# Designing a minibinder for a Panagrolaimus davidi BTB protein

The target is a BTB domain-containing protein from Panagrolaimus davidi, and the sequence here may be just one domain of it. The site is a mostly helical surface near its C-terminus, mixing hydrophobic and charged side chains.

Target sequence: MEIIESKTLNEAFKNLFETKKCSDITFVVHGKELQAHKIVLSSRSSVFEAMINSDLAPKDGKHLIEDPKITFQDFENFLKFLYTDKCEMTAENIENLLHLSNFYAVRFLADKCIEEIEKWLNAENILKYAEIGLLYEETCSLLDLCLSKLPKYIFNQQLNYKHIFNQPLGYFSEKQWELFSPELTLKIAEKCPRSKNFTEDRLFKKVFEWAKNYYGHSQFYKTV

Starting binder: RDRRRRRIRRRRRRRRRRRDDDDDDDDDLREIAREWANDFLRFLVELAYIMLKRKSLSIETVLEYFREFLEFVDEVEEEFEKFLEELEKAR

Predicted structure:
Amino acid sequence: MEIIESKTLNEAFKNLFETKKCSDITFVVHGKELQAHKIVLSSRSSVFEAMINSDLAPKDGKHLIEDPKITFQDFENFLKFLYTDKCEMTAENIENLLHLSNFYAVRFLADKCIEEIEKWLNAENILKYAEIGLLYEETCSLLDLCLSKLPKYIFNQQLNYKHIFNQPLGYFSEKQWELFSPELTLKIAEKCPRSKNFTEDRLFKKVFEWAKNYYGHSQFYKTV
Amino acid sequence: RDRRRRRIRRRRRRRRRRRDDDDDDDDDLREIAREWANDFLRFLVELAYIMLKRKSLSIETVLEYFREFLEFVDEVEEEFEKFLEELEKAR
């Protein structure tokens, strides 16, 4: 008889996740099966709780995960978080983890994803994460995080020396401004914090010039 | 983008009565340009609504930019017409 000893609750649940002992639900993710435990899922997600208790539950007990963007590894990593509060979070998988956290109503995972994103926000990626945050505005705070950081890239000014002595913080280039959407731009105008260098008149002018270019060029010269 | 194409078709349905000559094609191009300008105007109205609530933005500043918008609309229509003329000549 094999005896499994666990020293902590977390270690015990990690072992339960890995061994699938006494599993009672099966997911099928792009043809691959993944077993899990209903009580763990329903305790961490009201969406799983409702799904598991629904009269619409699959008769064969196999719940299909059909989102073409979600790999088997993404879903497995998401379930691992439900058992252990830990999973791999990388720039390559974080968007899918955010999607799963919002779809299954696991706010703690979304919060952890936002904490990780904050560590690597920069001028090159902040617009991408702001658009993701706009998509999930009602359920997580990613947009608010991005809006709090955006002013330094829009009108970011050098230190208060007579001339620029330190490495300049990045301003958005014209190519980066072309990535802005009307919806995000309105959120910037509405919610970005104001400062001595980020004022209403400057912002209105900047957004007007952006819109003039966006609606003039993109309407007539796009290849779409 | 499907929304923009639906708006264009919806506007054409409201003009369902018909001139049966080639002038309808020119009217279609002008209608497309006006729908694009309407999108810009709608954006500017929403922007003004949001930002004038913040008190430190003056209505005179907003009006100055709305006047510039009207000039821009004229420029866009002229540029589009010139572009189409050049395409016709290249045939």

The binder has 91 residues, so any higher residue number belongs to the target. Every mutation is in the binder, and each trial builds on the running best, initially the starting design. All structures and binding effects are computed estimates that experiments would have to confirm.

## 1. I50L/M51I

On binder helix 2, I50 rests against target L186 and E190, while M51 reaches A189, E200, L203 and F204. The pair is predicted to render the binder less potent at binding the target.

L50 keeps the same partners, but I51 loses A189 and L203. A shorter, β-branched side chain may lack the reach needed here, though I50L could also contribute.

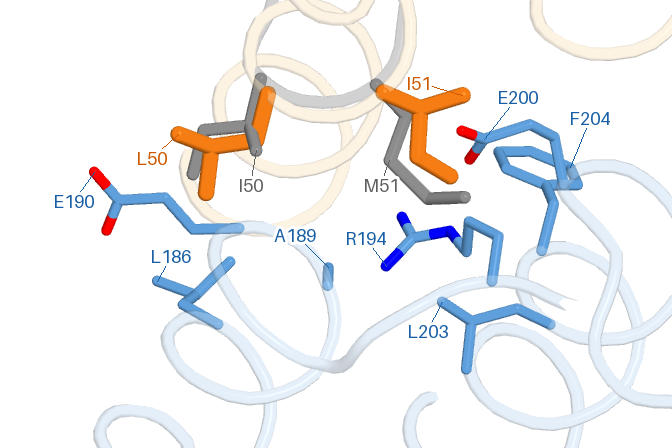
M51I and I50L near target L186, A189, L203 and F204, with old side chains gray, new ones orange and target residues blue. Throughout, dashed lines are the polar contacts of just the one model drawn; some don't hold up in repeat predictions, and the text doesn't count them.

## 2. R1T/F43Y

R1 has no lasting target contact. F43, on helix 2, sits in a pocket formed by P182, T185, L186, V207, W210, A211 and Y215. This variant is expected to bind about as well as the running best, which stays unchanged.

Y43 occupies the same pocket and hydrogen-bonds to T185, while binder E79 gains a hydrogen bond to H217. The cost of burying a hydroxyl may offset these gains.

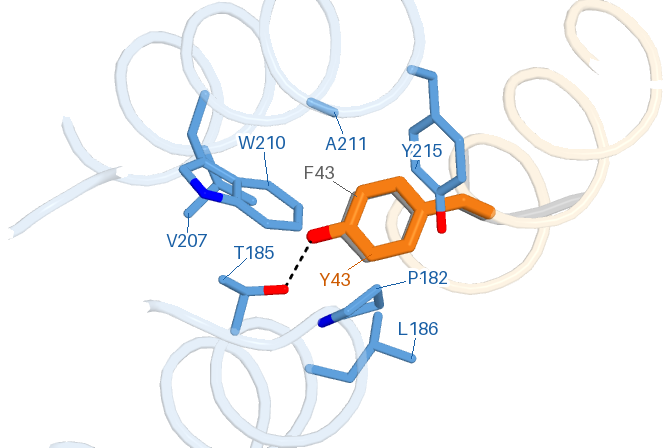
F43Y with target T185, L186, V207, W210 and Y215.

## 3. L57D/Y65A

L57, in a binder loop, touches E200, D201 and F204. Y65, on helix 3, covers F204, K205 and F208. The model suggests that the pair leaves affinity lower than before.

D57 disengages, and A65 retains only F204. Both mutations remove hydrophobic cover, and aspartate may also be repelled by the acidic E200 and D201.

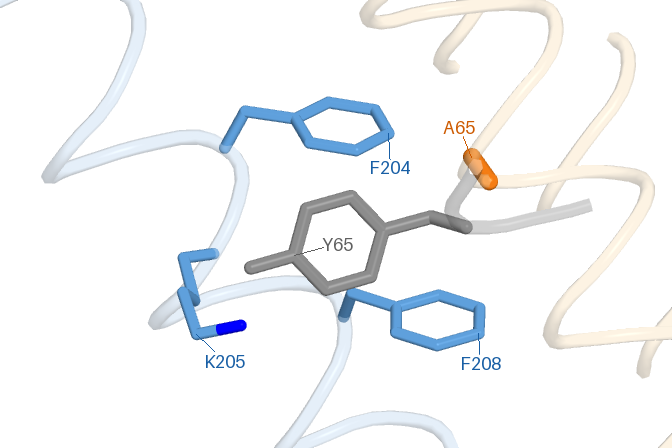
Y65A with target F204, K205 and F208.

## 4. F43I/F72Y

F43 fills the pocket beside W210, and F72 on helix 3 touches K212 and G216. Together, the mutations render the binder far less potent in the prediction.

The complex cannot be modelled reliably, so there are no new contacts to read. Isoleucine may be a poor substitute for a broad, flat ring, but this trial cannot separate the two changes.

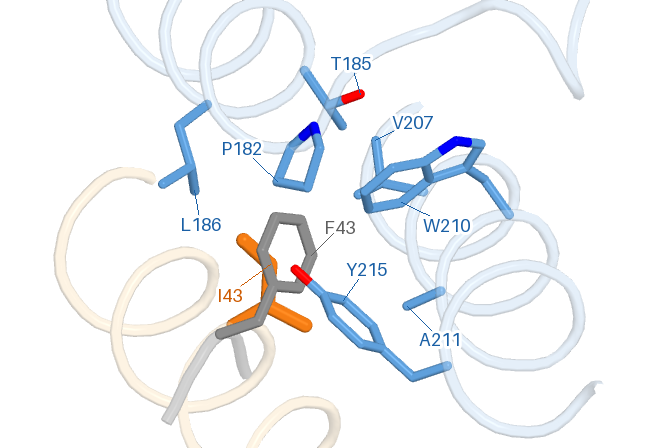
F43I with target P182, L186, V207, W210 and Y215.

## 5. R1I/E46L

R1 does not engage the target, while E46 on helix 2 leans on L186. The variant is predicted to bind about the same and is not kept.

L46 touches L186 just as glutamate does, and I1 adds nothing. The nonpolar stem of glutamate may already supply what this contact needs.

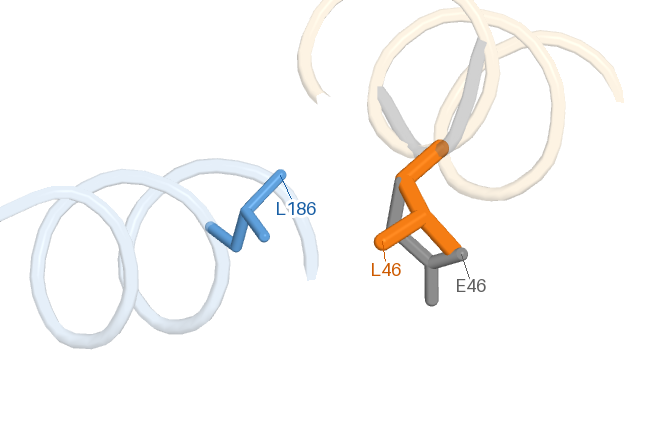
E46L beside target L186.

## 6. F40H/S58A

F40, on helix 2, lies against F208, A211, K212 and Y215. The loop residue S58 has no stable partner on the target. The model suggests that affinity stays roughly where it was, so the running best stands.

H40 keeps A211, K212 and Y215 but loses F208, as does binder E68. A smaller, more polar ring apparently covers enough of this patch.

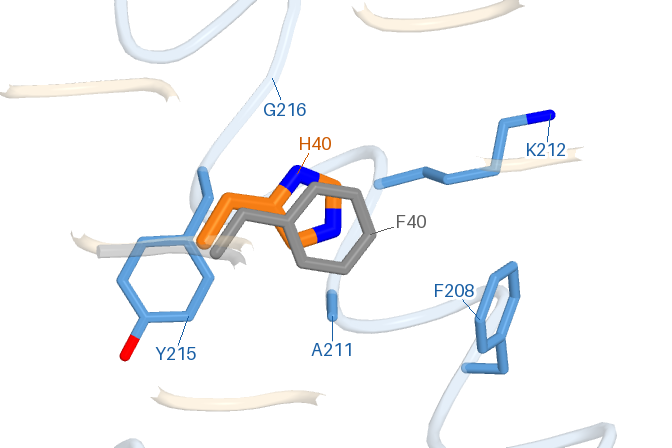
F40H with target F208, A211, K212 and Y215.

## 7. F40Y/F43Y

F40 spans the surface from F208 to Y215, and F43 occupies the neighboring pocket. Making both tyrosine renders the binder less potent, by prediction.

Y43 again hydrogen-bonds to T185. Y40 loses F208, and helix 3 loosens: E68 and F69 leave F208, and F72 leaves K212. Since F43Y is tolerated in trial 2, F40Y or the combination is the likely cause. H40 also gives up F208 without a clear penalty, so the wider disturbance may matter more.

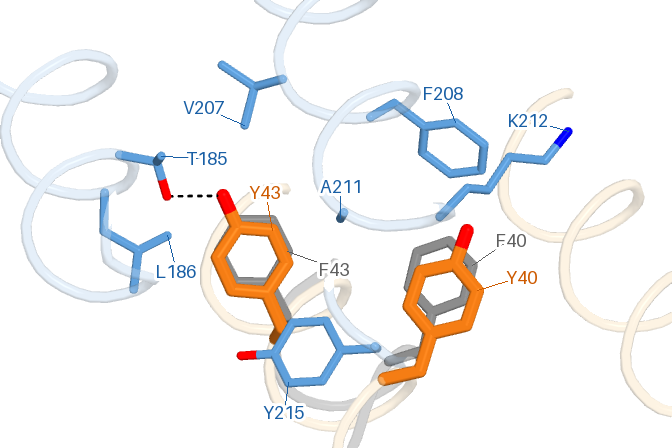
F43Y and F40Y with target T185, F208, K212 and Y215.

## 8. F43E/E68D

F43 sits among mostly nonpolar target residues. E68, on helix 3, touches F208 and forms a salt bridge with K212, close to the like-charged E209. This variant is expected to bind far worse.

No dependable binding arrangement emerges. Burying a carboxylate in the pocket is probably costly, and the shorter D68 may also struggle to reach K212.

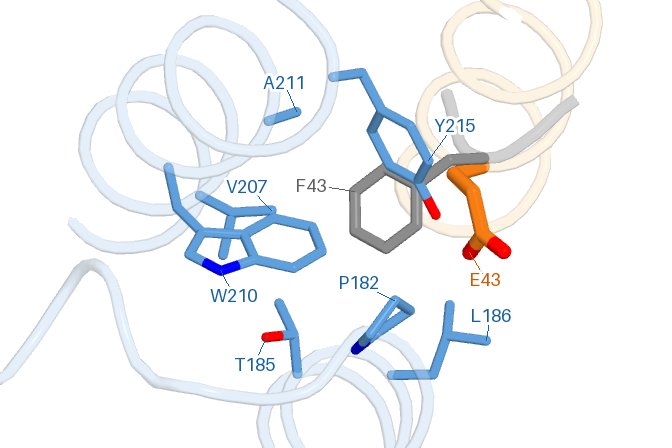
F43E with target L186, V207, W210 and Y215.

## 9. W36D/M51Q

Both positions lie on helix 2. W36 only grazes Y215 and Q219, while M51 contacts A189, E200, L203 and F204. The model suggests that the pair leaves affinity higher than before, and W36D/M51Q becomes the running best.

Q51 keeps A189 and F204 and hydrogen-bonds to both the side chain and the backbone of E200. Nearby, binder S58 and T61 gain hydrogen bonds to D201, while D36 remains peripheral. Glutamine plausibly suits this spot because it combines the reach that isoleucine lacks with a polar tip, although neither mutation is tested alone.

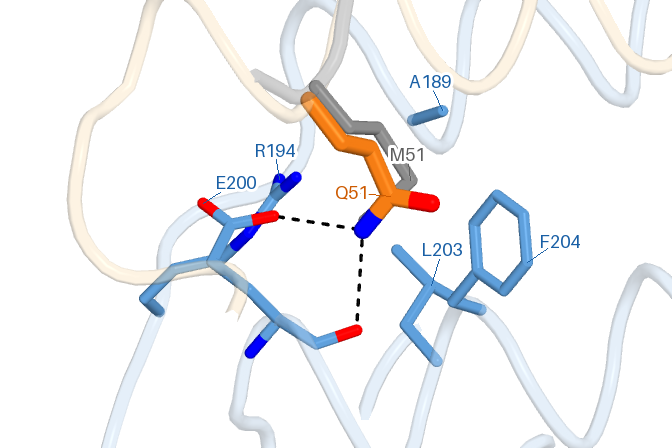
M51Q with target A189, E200, L203 and F204.

## 10. I32Y/F43V

I32, on helix 2, brushes Q219, and F43 holds the pocket between L186 and W210. The pair is predicted to render the binder far less potent.

The model finds no convincing placement for the binder. Valine would leave much of the pocket empty, which fits the isoleucine result, but a bulky Y32 could add to the problem.

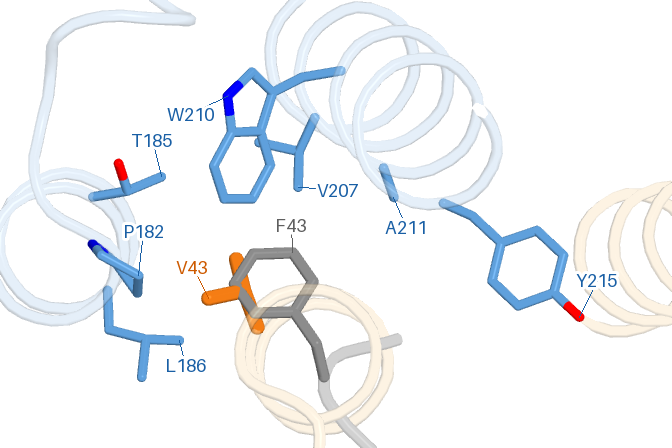
F43V with target L186, V207, W210 and Y215.

## 11. D36G/S56N

D36 skims Y215 and S218, and S56 in the loop lightly touches E200 and D201. Predicted binding is about the same for this variant, and neither mutation is carried forward.

G36 and N56 remain marginal, which probably explains the indifference. Binder A48 and T61 settle against F204 without a clear benefit.

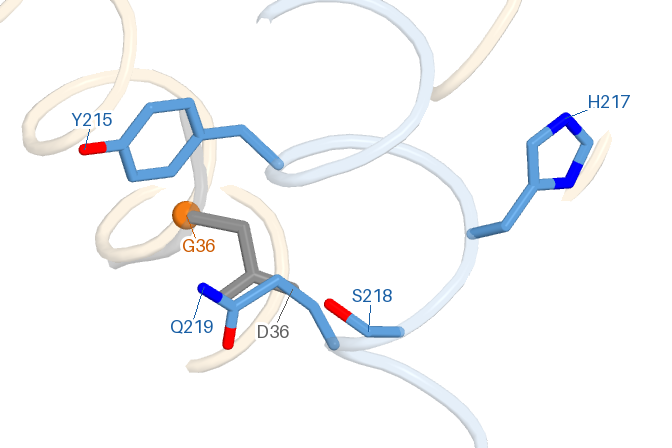
D36G with target Y215, H217, S218 and Q219.

## 12. A48S/F72Y

A48, on helix 2, makes slight contact with F204, while F72 meets K212 and G216. The model suggests that affinity rises, and A48S/F72Y joins W36D/M51Q in the running best.

S48 still only grazes F204, whereas Y72 switches to Y221. The hydrogen bonds from S58 and T61 to D201 disappear. The new aromatic pairing may outweigh that loss, though A48S could share the credit. F72Y being acceptable here also points to F43I as the main problem in trial 4.

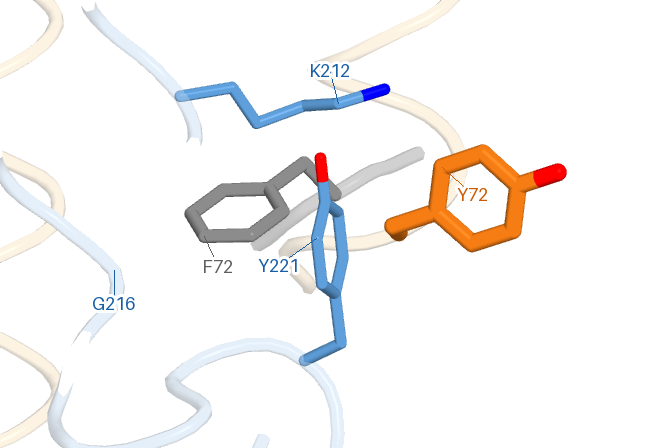
F72Y with target K212, G216 and Y221.

## 13. I32E/V62L

I32 now brushes S218, and V62 on helix 3 rests on F204. These mutations render the binder less potent in the model.

E32 loses contact. L62 still meets F204, but Q51 loses its hydrogen bonds to E200, and binder R54 no longer lies against that residue. The larger leucine may crowd this corner enough to disturb its polar contacts.

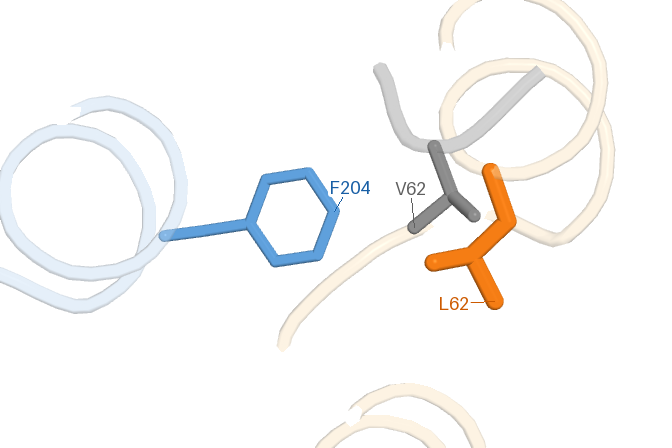
V62L beside target F204.

## 14. I32V/F43L

I32 sits at the margin near S218, while F43 spans the pocket from P182 to Y215. The variant is expected to bind far worse.

The binder shifts on the target, and V32 makes no lasting contact. L43 keeps P182, L186 and W210 but loses T185, V207, A211 and Y215, and binder L47 comes off L186. Hydrophobicity alone seems insufficient at position 43, where the breadth of a ring appears necessary.

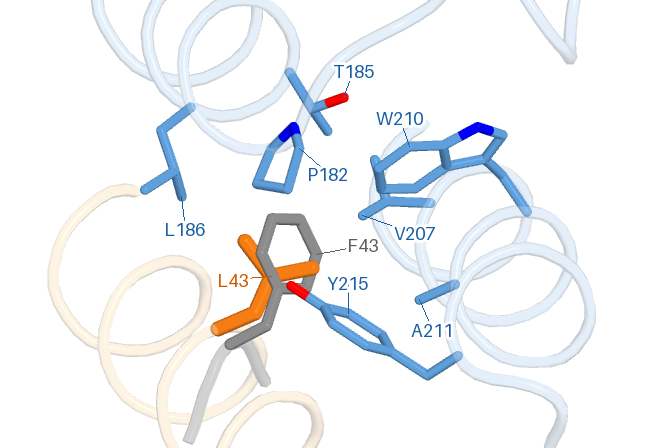
F43L with target P182, L186, V207, W210 and Y215.

## 15. L57A/F69Y

L57 covers E200, D201 and F204. F69, on helix 3, now lies against F220 and Y221. The model suggests that the pair leaves affinity far lower than before.

The binder moves, A57 disengages, and Y69 trades its aromatic partners for Q219. Q51 also loses its hydrogen bonds to E200. Together with trial 3, this hints that leucine at 57 anchors the loop, but the hydroxyl on Y69 may be disruptive too.

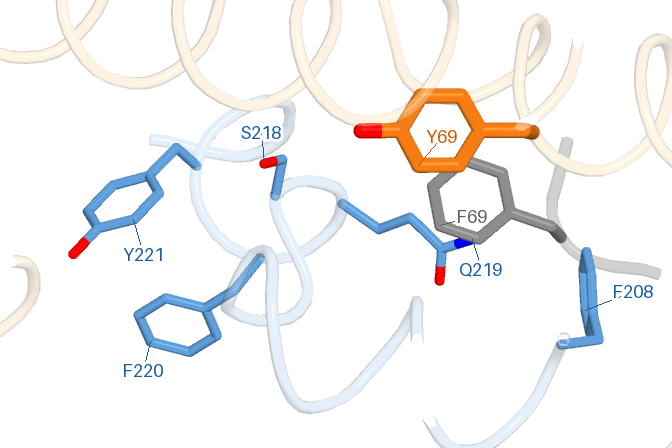
F69Y with target F208, Q219, F220 and Y221.

## 16. R3W/L47M

R3, on helix 1, has no steady partner on the target. L47, on helix 2, contacts L186, F204 and V207. The pair is predicted to render the binder less potent.

W3 stays unengaged. M47 keeps L186 and V207 and reaches A189 and L203, but loses F204. Leucine's branched shape may fit better against that ring, and methionine has more flexibility to give up on binding.

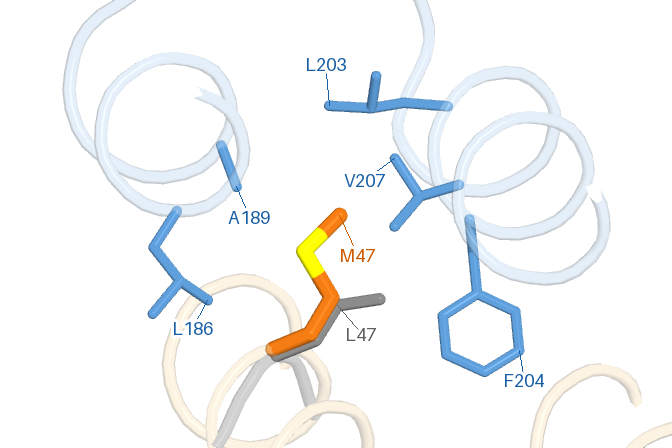
L47M with target L186, A189, L203, F204 and V207.

## The final design

The best design is the one from trial 12, carrying W36D/A48S/M51Q/F72Y. It is predicted to bind far better than the starting design, and its interface is modelled with confidence.

Final binder: RDRRRRRIRRRRRRRRRRRDDDDDDDDDLREIAREDANDFLRFLVELSYIQLKRKSLSIETVLEYFREFLEYVDEVEEEFEKFLEELEKAR

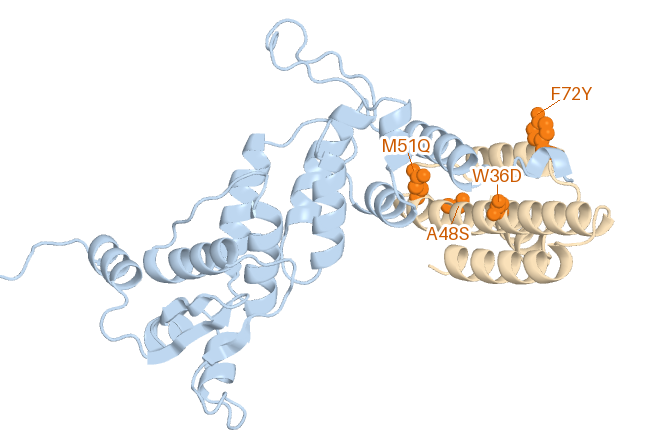
The final complex, with the target pale blue, the binder pale orange and side chains that differ from the start as orange spheres.

## What this target wants

The predictions favor an aromatic ring at binder position 43, in the pocket lined by target L186, V207, W210 and Y215. Phenylalanine and tyrosine both serve, while every variant with isoleucine, valine, leucine or glutamate there fares far worse.

Around target F204 and F208, they favor keeping the hydrophobic cover of binder F40, L44, L47, L57, V62 and Y65. Variants that trim 57 or 65, enlarge 62, or put methionine at 47 or tyrosine at 40 all lose predicted affinity, although histidine at 40 is tolerated.

Target E200 appears to want polar partners, namely a long hydrogen-bonding side chain like Q51 and the salt bridge from R54. An acidic residue at 57 is best avoided. Target F220 and Y221 are best met by the aromatic F69 and Y72, with A33, D36 and A37 also lying against F220.

Positions 1, 36, 46, 56 and 58 look permissive for the substitutions tried. Because every trial pairs two mutations, these preferences for individual residues remain inferences.